# Designing a minibinder for a bacterial anti-sigma factor antagonist

Target, a bacterial anti-sigma factor antagonist: MTKANLVIQSIREVTVVNFEDSSILDTLQIQTIGDALYDLVDNRNCRKLILDFSKVRFLSSSALGMLITLRKKAAAIKGELTICSMRDDLRKVFTISRLDKLFNFYKNEEEALNAFGVIGI

Starting binder: SNETPEERALRLERQRRKQPINPRLDELFGRWAEWVRNGGRGSKAAYRQLLEDIFASVDELIEVIDEELQ

Modelled complex:
Amino acid sequence: MTKANLVIQSIREVTVVNFEDSSILDTLQIQTIGDALYDLVDNRNCRKLILDFSKVRFLSSSALGMLITLRKKAAAIKGELTICSMRDDLRKVFTISRLDKLFNFYKNEEEALNAFGVIGI
Amino acid sequence: SNETPEERALRLERQRRKQPINPRLDELFGRWAEWVRNGGRGSKAAYRQLLEDIFASVDELIEVIDEELQ
């Protein structure tokens, strides 16, 4: 099975996911990433997730669909999905599509961790 | 894993259905990017229609996702 190009770390009860690809455009790539992230919620009961987009320059609509699905899965187990370090041009895609109202955005991992109550790391 | 090949195939097919491909939305984002690249030159009515088309396509994407998660 092909592994997603992700770095996944746990800090207390928070799962921090770093995308290592600069482009998340390919359907198979997105399915592979989605499988890994859905597993965190569906099978590992990870309820507090931070998705770090610091290396990501391009997203397709399929990647947006994957994020919406992940958000809904997290919400179903009373969890929360947050996004950090997203480039301004990618943020605009969320704004013009009104998807920005579905997600909480933070400048960086530190601020996202602070929002979950993880301080002094 | 105790997952059989048949169980894996079903899981992957369900995941494929929950990862909808929306080529219209990709096309609409491309048109939006072109509008921005051209300095926003053009009819304000055309731009408003582009945004409304984006909203409708996103609503369709969300509806498909909701149906697949039921």
């Amino acid at each position: 099975m092909t592994k997603a190009n992700l770095v996944i770390q746990s800090i207390r009860e928070v799962t921090v996911v770093n995308f290592e690809d600069s482009s998340i455009l390919d359907t198979l790539q997105i399915q592979t990433i989605g499988d890994a992230l859905y597993d965190l919620v569906d099978n590992r009961n990870c309820r507090k997730l931070i998705l770090d987009f610091s290396k990501v320059r391009f997203l397709s609509s399929s990647a947006l669909g994957m994020l919406i699905t992940l958000r809904k899965k997290a919400a179903a187990i009373k969890g929360e999905l947050t996004i950090c370090s997203m480039r301004d041009d990618l943020r605009k895609v969320f704004t013009i599509s009104r998807l920005d109202k579905l997600f909480n955005f933070y400048k960086n991992e530190e601020e996202a961790l602070n929002a979950f109550g993880v301080i002094g790391i | 894993s105790n997952e059989t090949p048949e169980e894996r195939a079903l899981r992957l097919e369900r995941q494929r259905r929950k990862q909808p491909i929306n080529p219209r939305l990709d096309e609409l984002f491309g048109r939006w990017a072109e509008w921005v690249r051209n300095g926003g030159r053009g009819s304000k009515a055309a731009y408003r229609q582009l945004l409304e088309d984006i909203f409708a396509s996103v609503d369709e994407l969300i509806e498909v996702i909701d149906e697949e998660l039921q």

All structures and changes in binding described here come from computation, not from experiment.

## The periphery and the contacts at target S61 and R98

Problem 1. What does the substitution E13D, in the starting binder's first helix, do to binding?

Solution. Predicted binding is essentially unchanged. Neither glutamate nor the shorter aspartate keeps in contact with the target, and the charge is conserved. The starting design remains the running best.

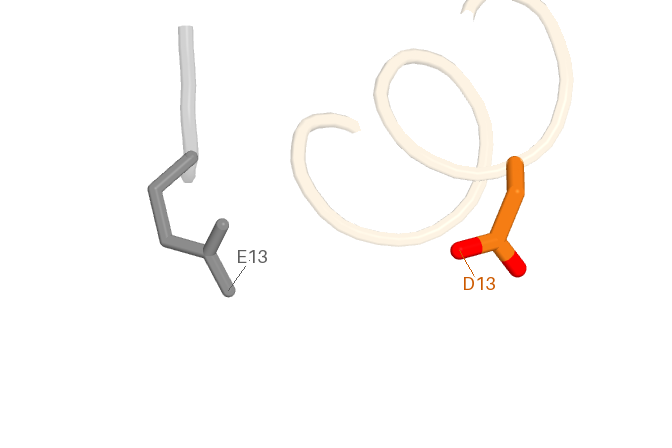
E13D, with the old binder overlaid on the new pose, the old side chain gray and the new orange; target residues, blue in close-ups, are too distant to appear. These views use one predicted model apiece and draw its polar contacts as dashes; some don't hold up in repeat predictions, and the text doesn't count them.

Problem 2. How does the binder fare with R11K and Q15K in helix 1, plus F55Y and I62L in helix 2?

Solution. It is predicted to bind about as well as the running best, so nothing is kept. Binder positions 11 and 15 have no lasting target contact before or after. L62 rests against target I68 as isoleucine does, while Y55 keeps target R98 but loses S97. These conservative changes appear tolerable together.

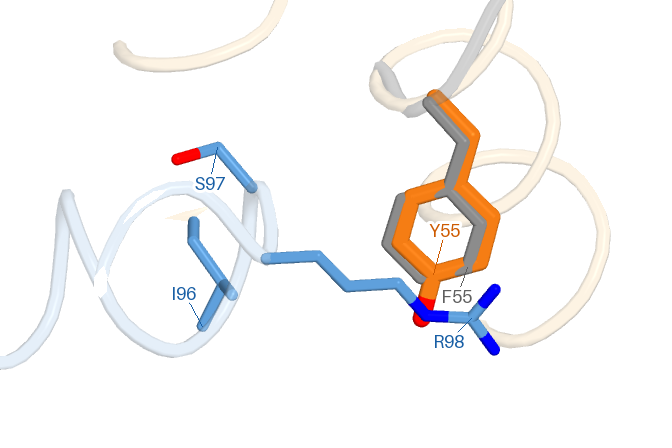
F55Y beside target I96, S97 and R98.

Problem 3. What follows from R11I, R16N and D26S in helix 1, together with I62L?

Solution. The set is predicted to weaken binding greatly, and no reliable bound arrangement emerges. In the running best, binder R11 has no steady partner, R16 only grazes target Q31, and D26 hydrogen-bonds to both the backbone and side chain of target S61. Since I62L is tolerated in round 2, suspicion falls on D26S: a short, uncharged serine may fail to make those bonds.

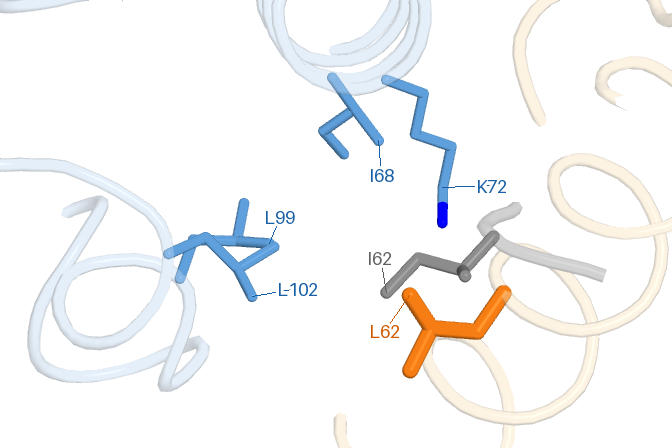
I62L, overlaid on the earlier pose, near target I68, K72, L99 and L102.

## The middle of the interface

Problem 4. What is the effect of L61P alone, in helix 2?

Solution. Predicted binding weakens sharply. Binder L61 lies against target G65, whereas the proline variant cannot be placed with confidence. Proline lacks the backbone hydrogen-bond donor that a helix needs, so distortion may matter more than the lost contact.

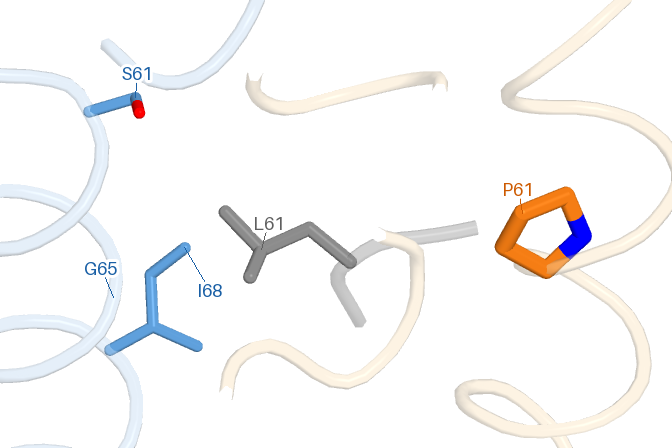
L61P, overlaid on the earlier pose, near target S61, G65 and I68.

Problem 5. How does V58P, in the same helix, compare with the running best?

Solution. It is predicted to weaken binding severely, leaving the binder's placement uncertain. Binder V58 makes a hydrophobic contact with target L99, and proline probably disturbs both that fit and the helix supporting it.

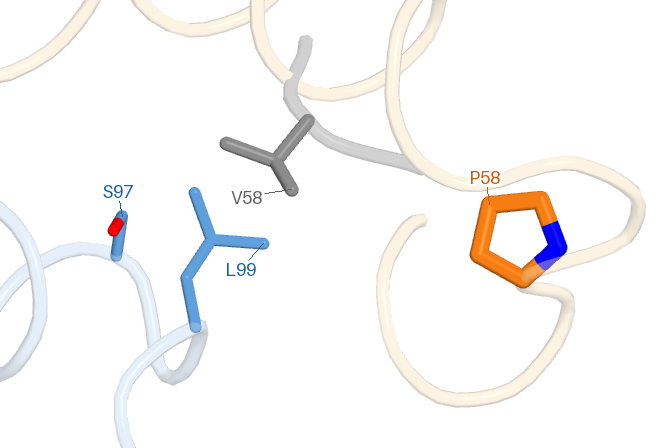
V58P, overlaid on the earlier pose, near target S97 and L99.

Problem 6. What happens when L25Q and D26L in helix 1 accompany I54M and F55M in helix 2?

Solution. Much weaker binding is predicted, with no dependable model of the complex. Originally, binder L25 and D26 meet target S61, while binder I54 and F55 cover target S97, with F55 also reaching target R98. Leucine cannot supply aspartate's side-chain hydrogen bonds, and flexible methionines may fit less snugly. This round cannot separate those effects.

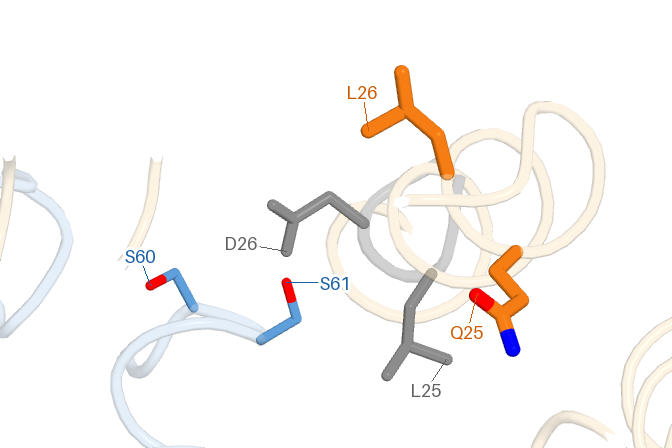
D26L and L25Q, overlaid on the earlier pose, near target S60 and S61.

Problem 7. Does I65Q, in helix 2, alter binding?

Solution. Yes, it is predicted to weaken binding drastically. Binder I65 nestles among G65, I68, T69 and K72 on a target helix, where glycine leaves room for an incoming side chain. The variant has no trustworthy pose, but polar glutamine plausibly suits this spot less well than branched, hydrophobic isoleucine.

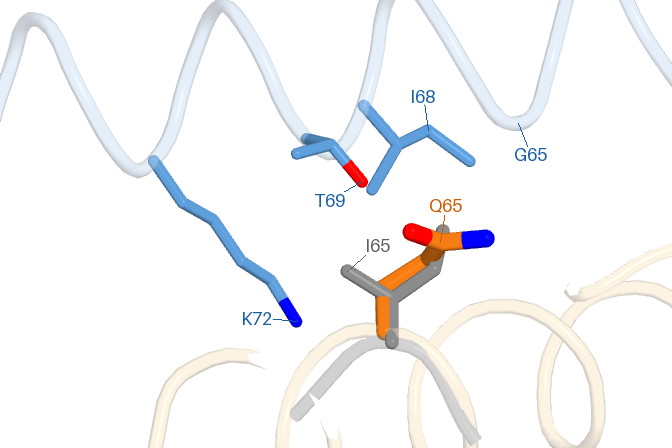
I65Q with target G65, I68, T69 and K72.

## Contacts along both binder helices

Problem 8. What comes of Q15I and Q19R in helix 1, with I62M and D66W in helix 2?

Solution. Binding is predicted to become far weaker, and the new contacts are unresolved. In the running best, binder Q15 has no regular partner, while Q19 hydrogen-bonds to target Y38 and touches target M66. Binder I62 meets target I68, and binder D66 forms a salt bridge with target K72. Tryptophan cannot make that charge pair, which is one of several possible causes.

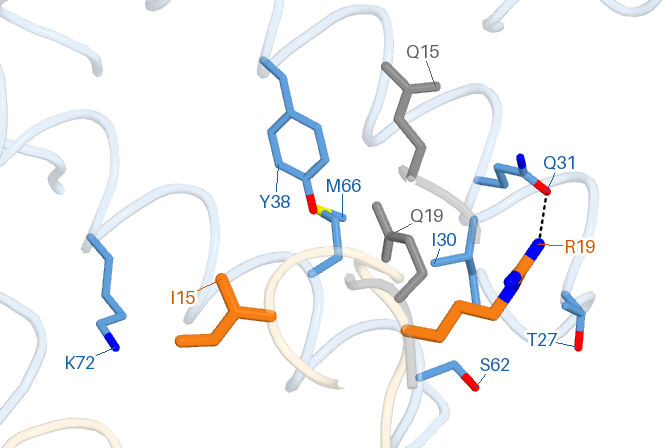
Q19R and Q15I with target residues including Q31, Y38 and M66.

Problem 9. How does the binder respond to F29N in helix 1, with F55N, L61M and I62W in helix 2?

Solution. The prediction is a steep loss of binding, without a credible pose. Binder F29 normally sits among target L64, V93, I96 and S97, a largely hydrophobic patch that small, polar asparagine would fill poorly. The other substitutions replace side chains touching target S97, R98, G65 and I68, so they may share the blame.

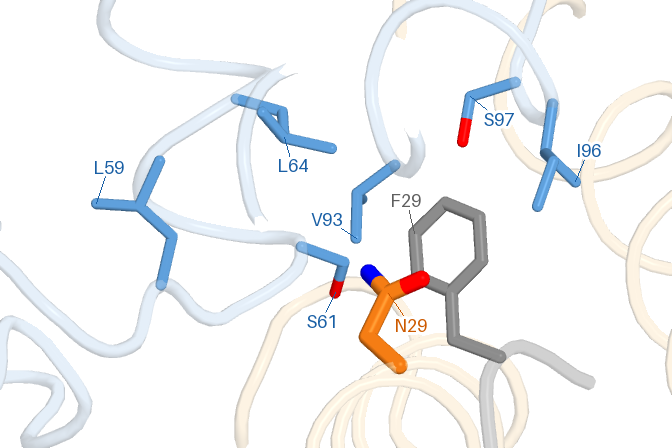
F29N with target residues including L64, V93, I96 and S97.

Problem 10. What about Q19K and F29E in helix 1, combined with V58Q and L69F in helix 2?

Solution. Together they are predicted to weaken binding greatly, and the bound geometry is uncertain. F29E would bring a charge to the patch around target V93, and V58Q a polar group to target L99. Either could be costly, as could disturbing the contacts of binder Q19 with target Y38 and M66, or of binder L69 with target K72.

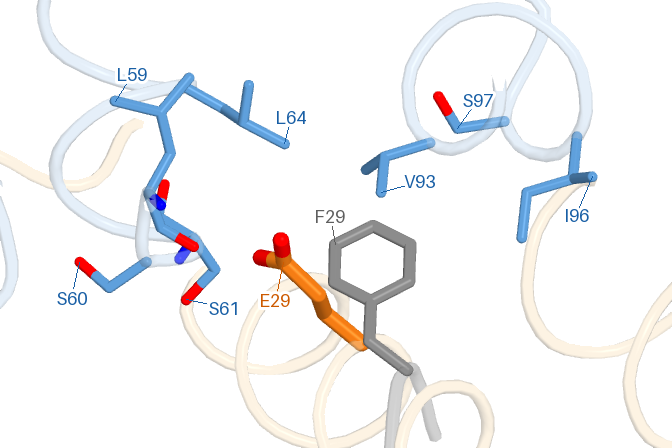
F29E, overlaid on the earlier pose, near target L64, V93, I96 and S97.

Problem 11. Where do Q19I and W32V in helix 1, plus V58Y and D66K in helix 2, leave the design?

Solution. Its predicted binding falls far below that of the running best, with no clear docking position. Isoleucine cannot preserve the hydrogen bond to target Y38, and valine offers less surface than tryptophan to target K92 and I96. Tyrosine may crowd target L99, while lysine would face target K72 with a like charge. None of these explanations is tested alone.

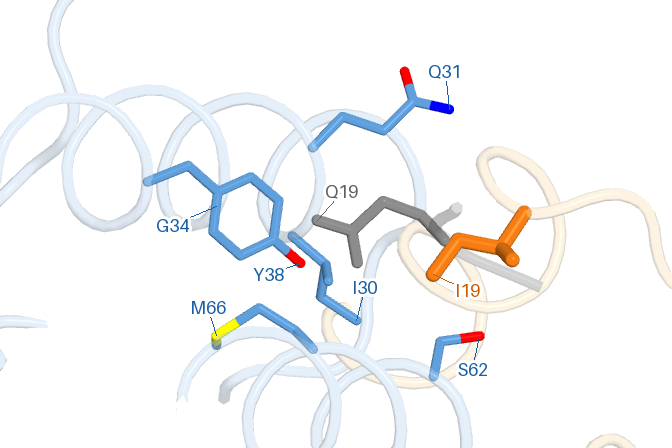
Q19I, overlaid on the earlier pose, near target Q31, Y38 and M66.

Problem 12. What results from I21L, N22Q and F29Y in helix 1, with L61I in helix 2?

Solution. The combination is predicted to weaken binding. Binder Q22 retains the backbone hydrogen bond with target S61 and adds packing and a hydrogen bond at target S62. Binder Y29 keeps phenylalanine's contacts, touches target S61 and hydrogen-bonds to target S97. However, binder positions 21 and 61 lose target T27 and G65, respectively. The added hydrogen bonds may not repay the lost packing or the cost of burying polar groups.

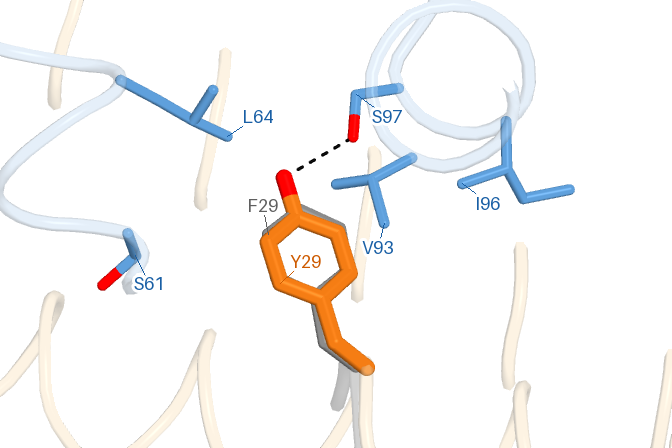
F29Y among target S61, L64, V93, I96 and S97.

Problem 13. What does I54M, in helix 2, do on its own?

Solution. A large drop in binding is predicted. Binder I54 rests on target S97, while the methionine variant finds no convincing placement. That modest contact does not explain so large an effect, though isoleucine's compact shape may matter. This substitution could also account for the outcome of round 6.

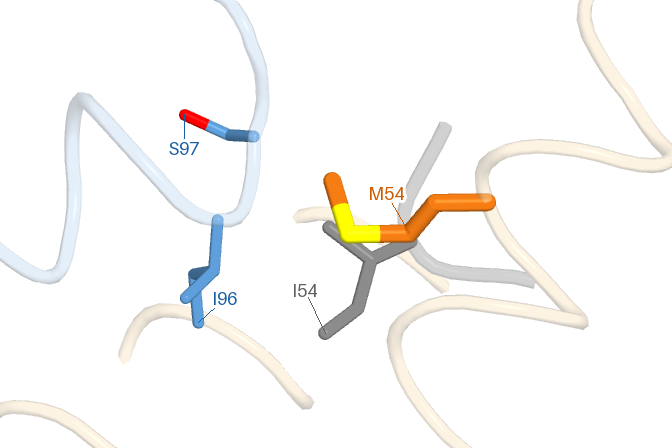
I54M, overlaid on the earlier pose, near target I96 and S97.

## The edges of the interface

Problem 14. How does N22Y, in helix 1, affect binding?

Solution. It is predicted to strengthen binding, and this variant becomes the running best. Like asparagine, binder Y22 makes a backbone hydrogen bond with target S61, but it also lies against target S61, S62 and G65. Its broad ring probably complements these small residues. Elsewhere, binder D66 and L69 gain packing against target K72 and K73, respectively, while binder L61 leaves target G65.

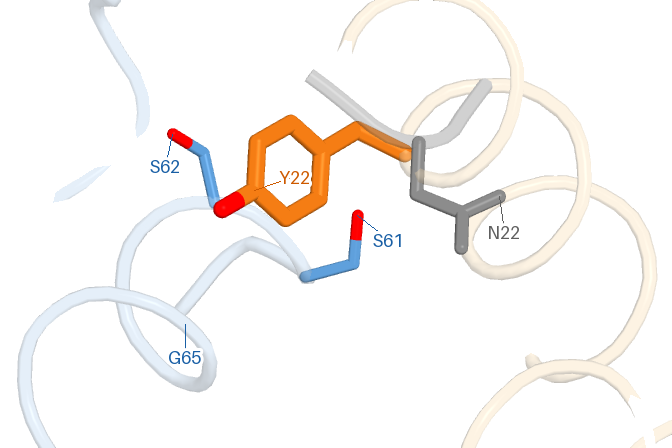
N22Y beside target S61, S62 and G65.

Problem 15. With Y22 in place, what does W32H in helix 1 change?

Solution. Predicted binding holds about level, and the substitution is not kept. Binder W32 touches target K92 and I96, whereas histidine reaches only I96. A smaller aromatic ring seems sufficient here.

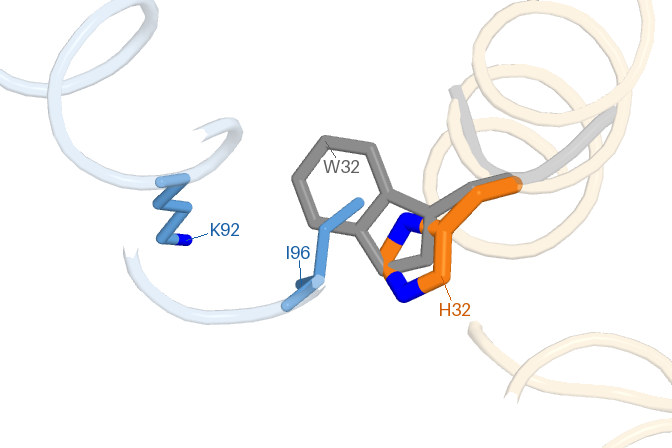
W32H beside target K92 and I96.

Problem 16. How does L69M, near the end of helix 2, perform?

Solution. This substitution is predicted to weaken binding and is discarded. Both side chains lie against target K72 and K73, so the contacts do not explain the difference. Methionine's greater flexibility is one possible cost.

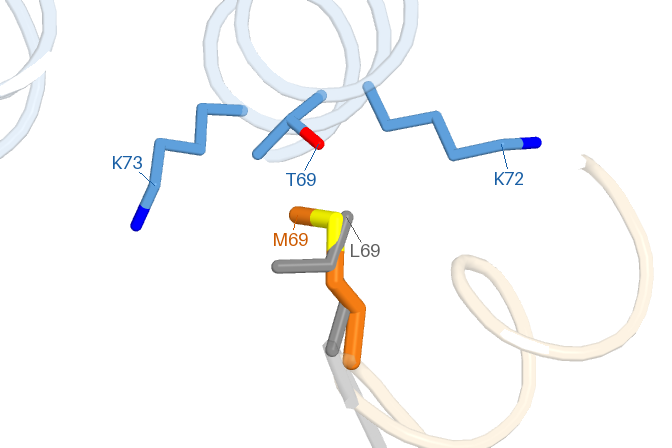
L69M beside target T69, K72 and K73.

Problem 17. What is the effect of R16A and W32H in helix 1, S43D in the loop, and F55R in helix 2?

Solution. The set is predicted to strengthen binding, and all four substitutions join N22Y. Binder positions 16 and 43 have no persistent target contact before or after, and H32 here preserves tryptophan's contacts with target K92 and I96. Binder R55 keeps phenylalanine's packing against target S97 and R98 and adds a hydrogen bond to the target's I96 backbone. Binder L51 also gains target I96, while binder Y22 loses target G65.

Arginine's long stem and hydrogen-bonding tip may outweigh repulsion from the nearby target R98, but no variant isolates its contribution.

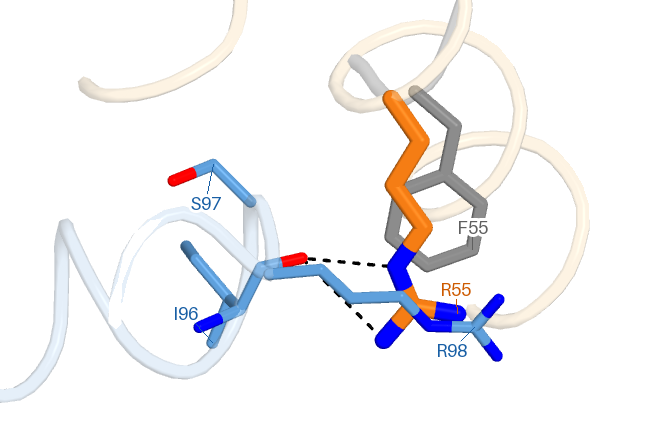
F55R beside target I96, S97 and R98.

## The whole interface

The overall best carries R16A, N22Y, W32H, S43D and F55R. It is predicted to bind far more strongly than the starting design, with a confidently modelled interface.

Final binder: SNETPEERALRLERQARKQPIYPRLDELFGRHAEWVRNGGRGDKAAYRQLLEDIRASVDELIEVIDEELQ

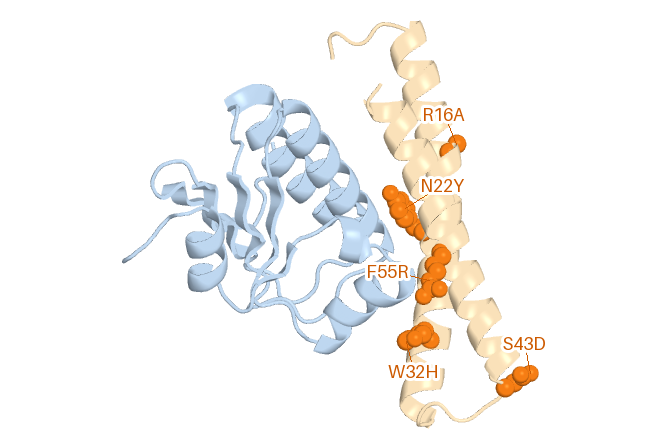
The final complex, with the target pale blue, the binder pale orange and side chains that differ from the start as orange spheres.

The predictions favor a hydrophobic center: binder F29 against target L64, V93 and I96; binder V58 against target L99; and binder I62 and I65 around target I68. Single substitutions support isoleucine at binder positions 54 and 65, and leucine at 69. The case for F29 rests on its contacts and on combined substitutions.

Around that center, the favored binder has tyrosine at 22 over target S61 and S62, aspartate at 26 hydrogen-bonding to target S61, and aspartate at 66 pairing with target K72. Position 32 accepts tryptophan or histidine, and arginine at 55 appears to combine packing with a bond to the target backbone. Of these choices, only tyrosine shows a predicted gain in isolation.

The predictions argue against proline within helix 2, glutamine at 65, and methionine at 54 or 69. Less directly, they discourage nonaromatic polar residues at 29 and the removal of either interface aspartate.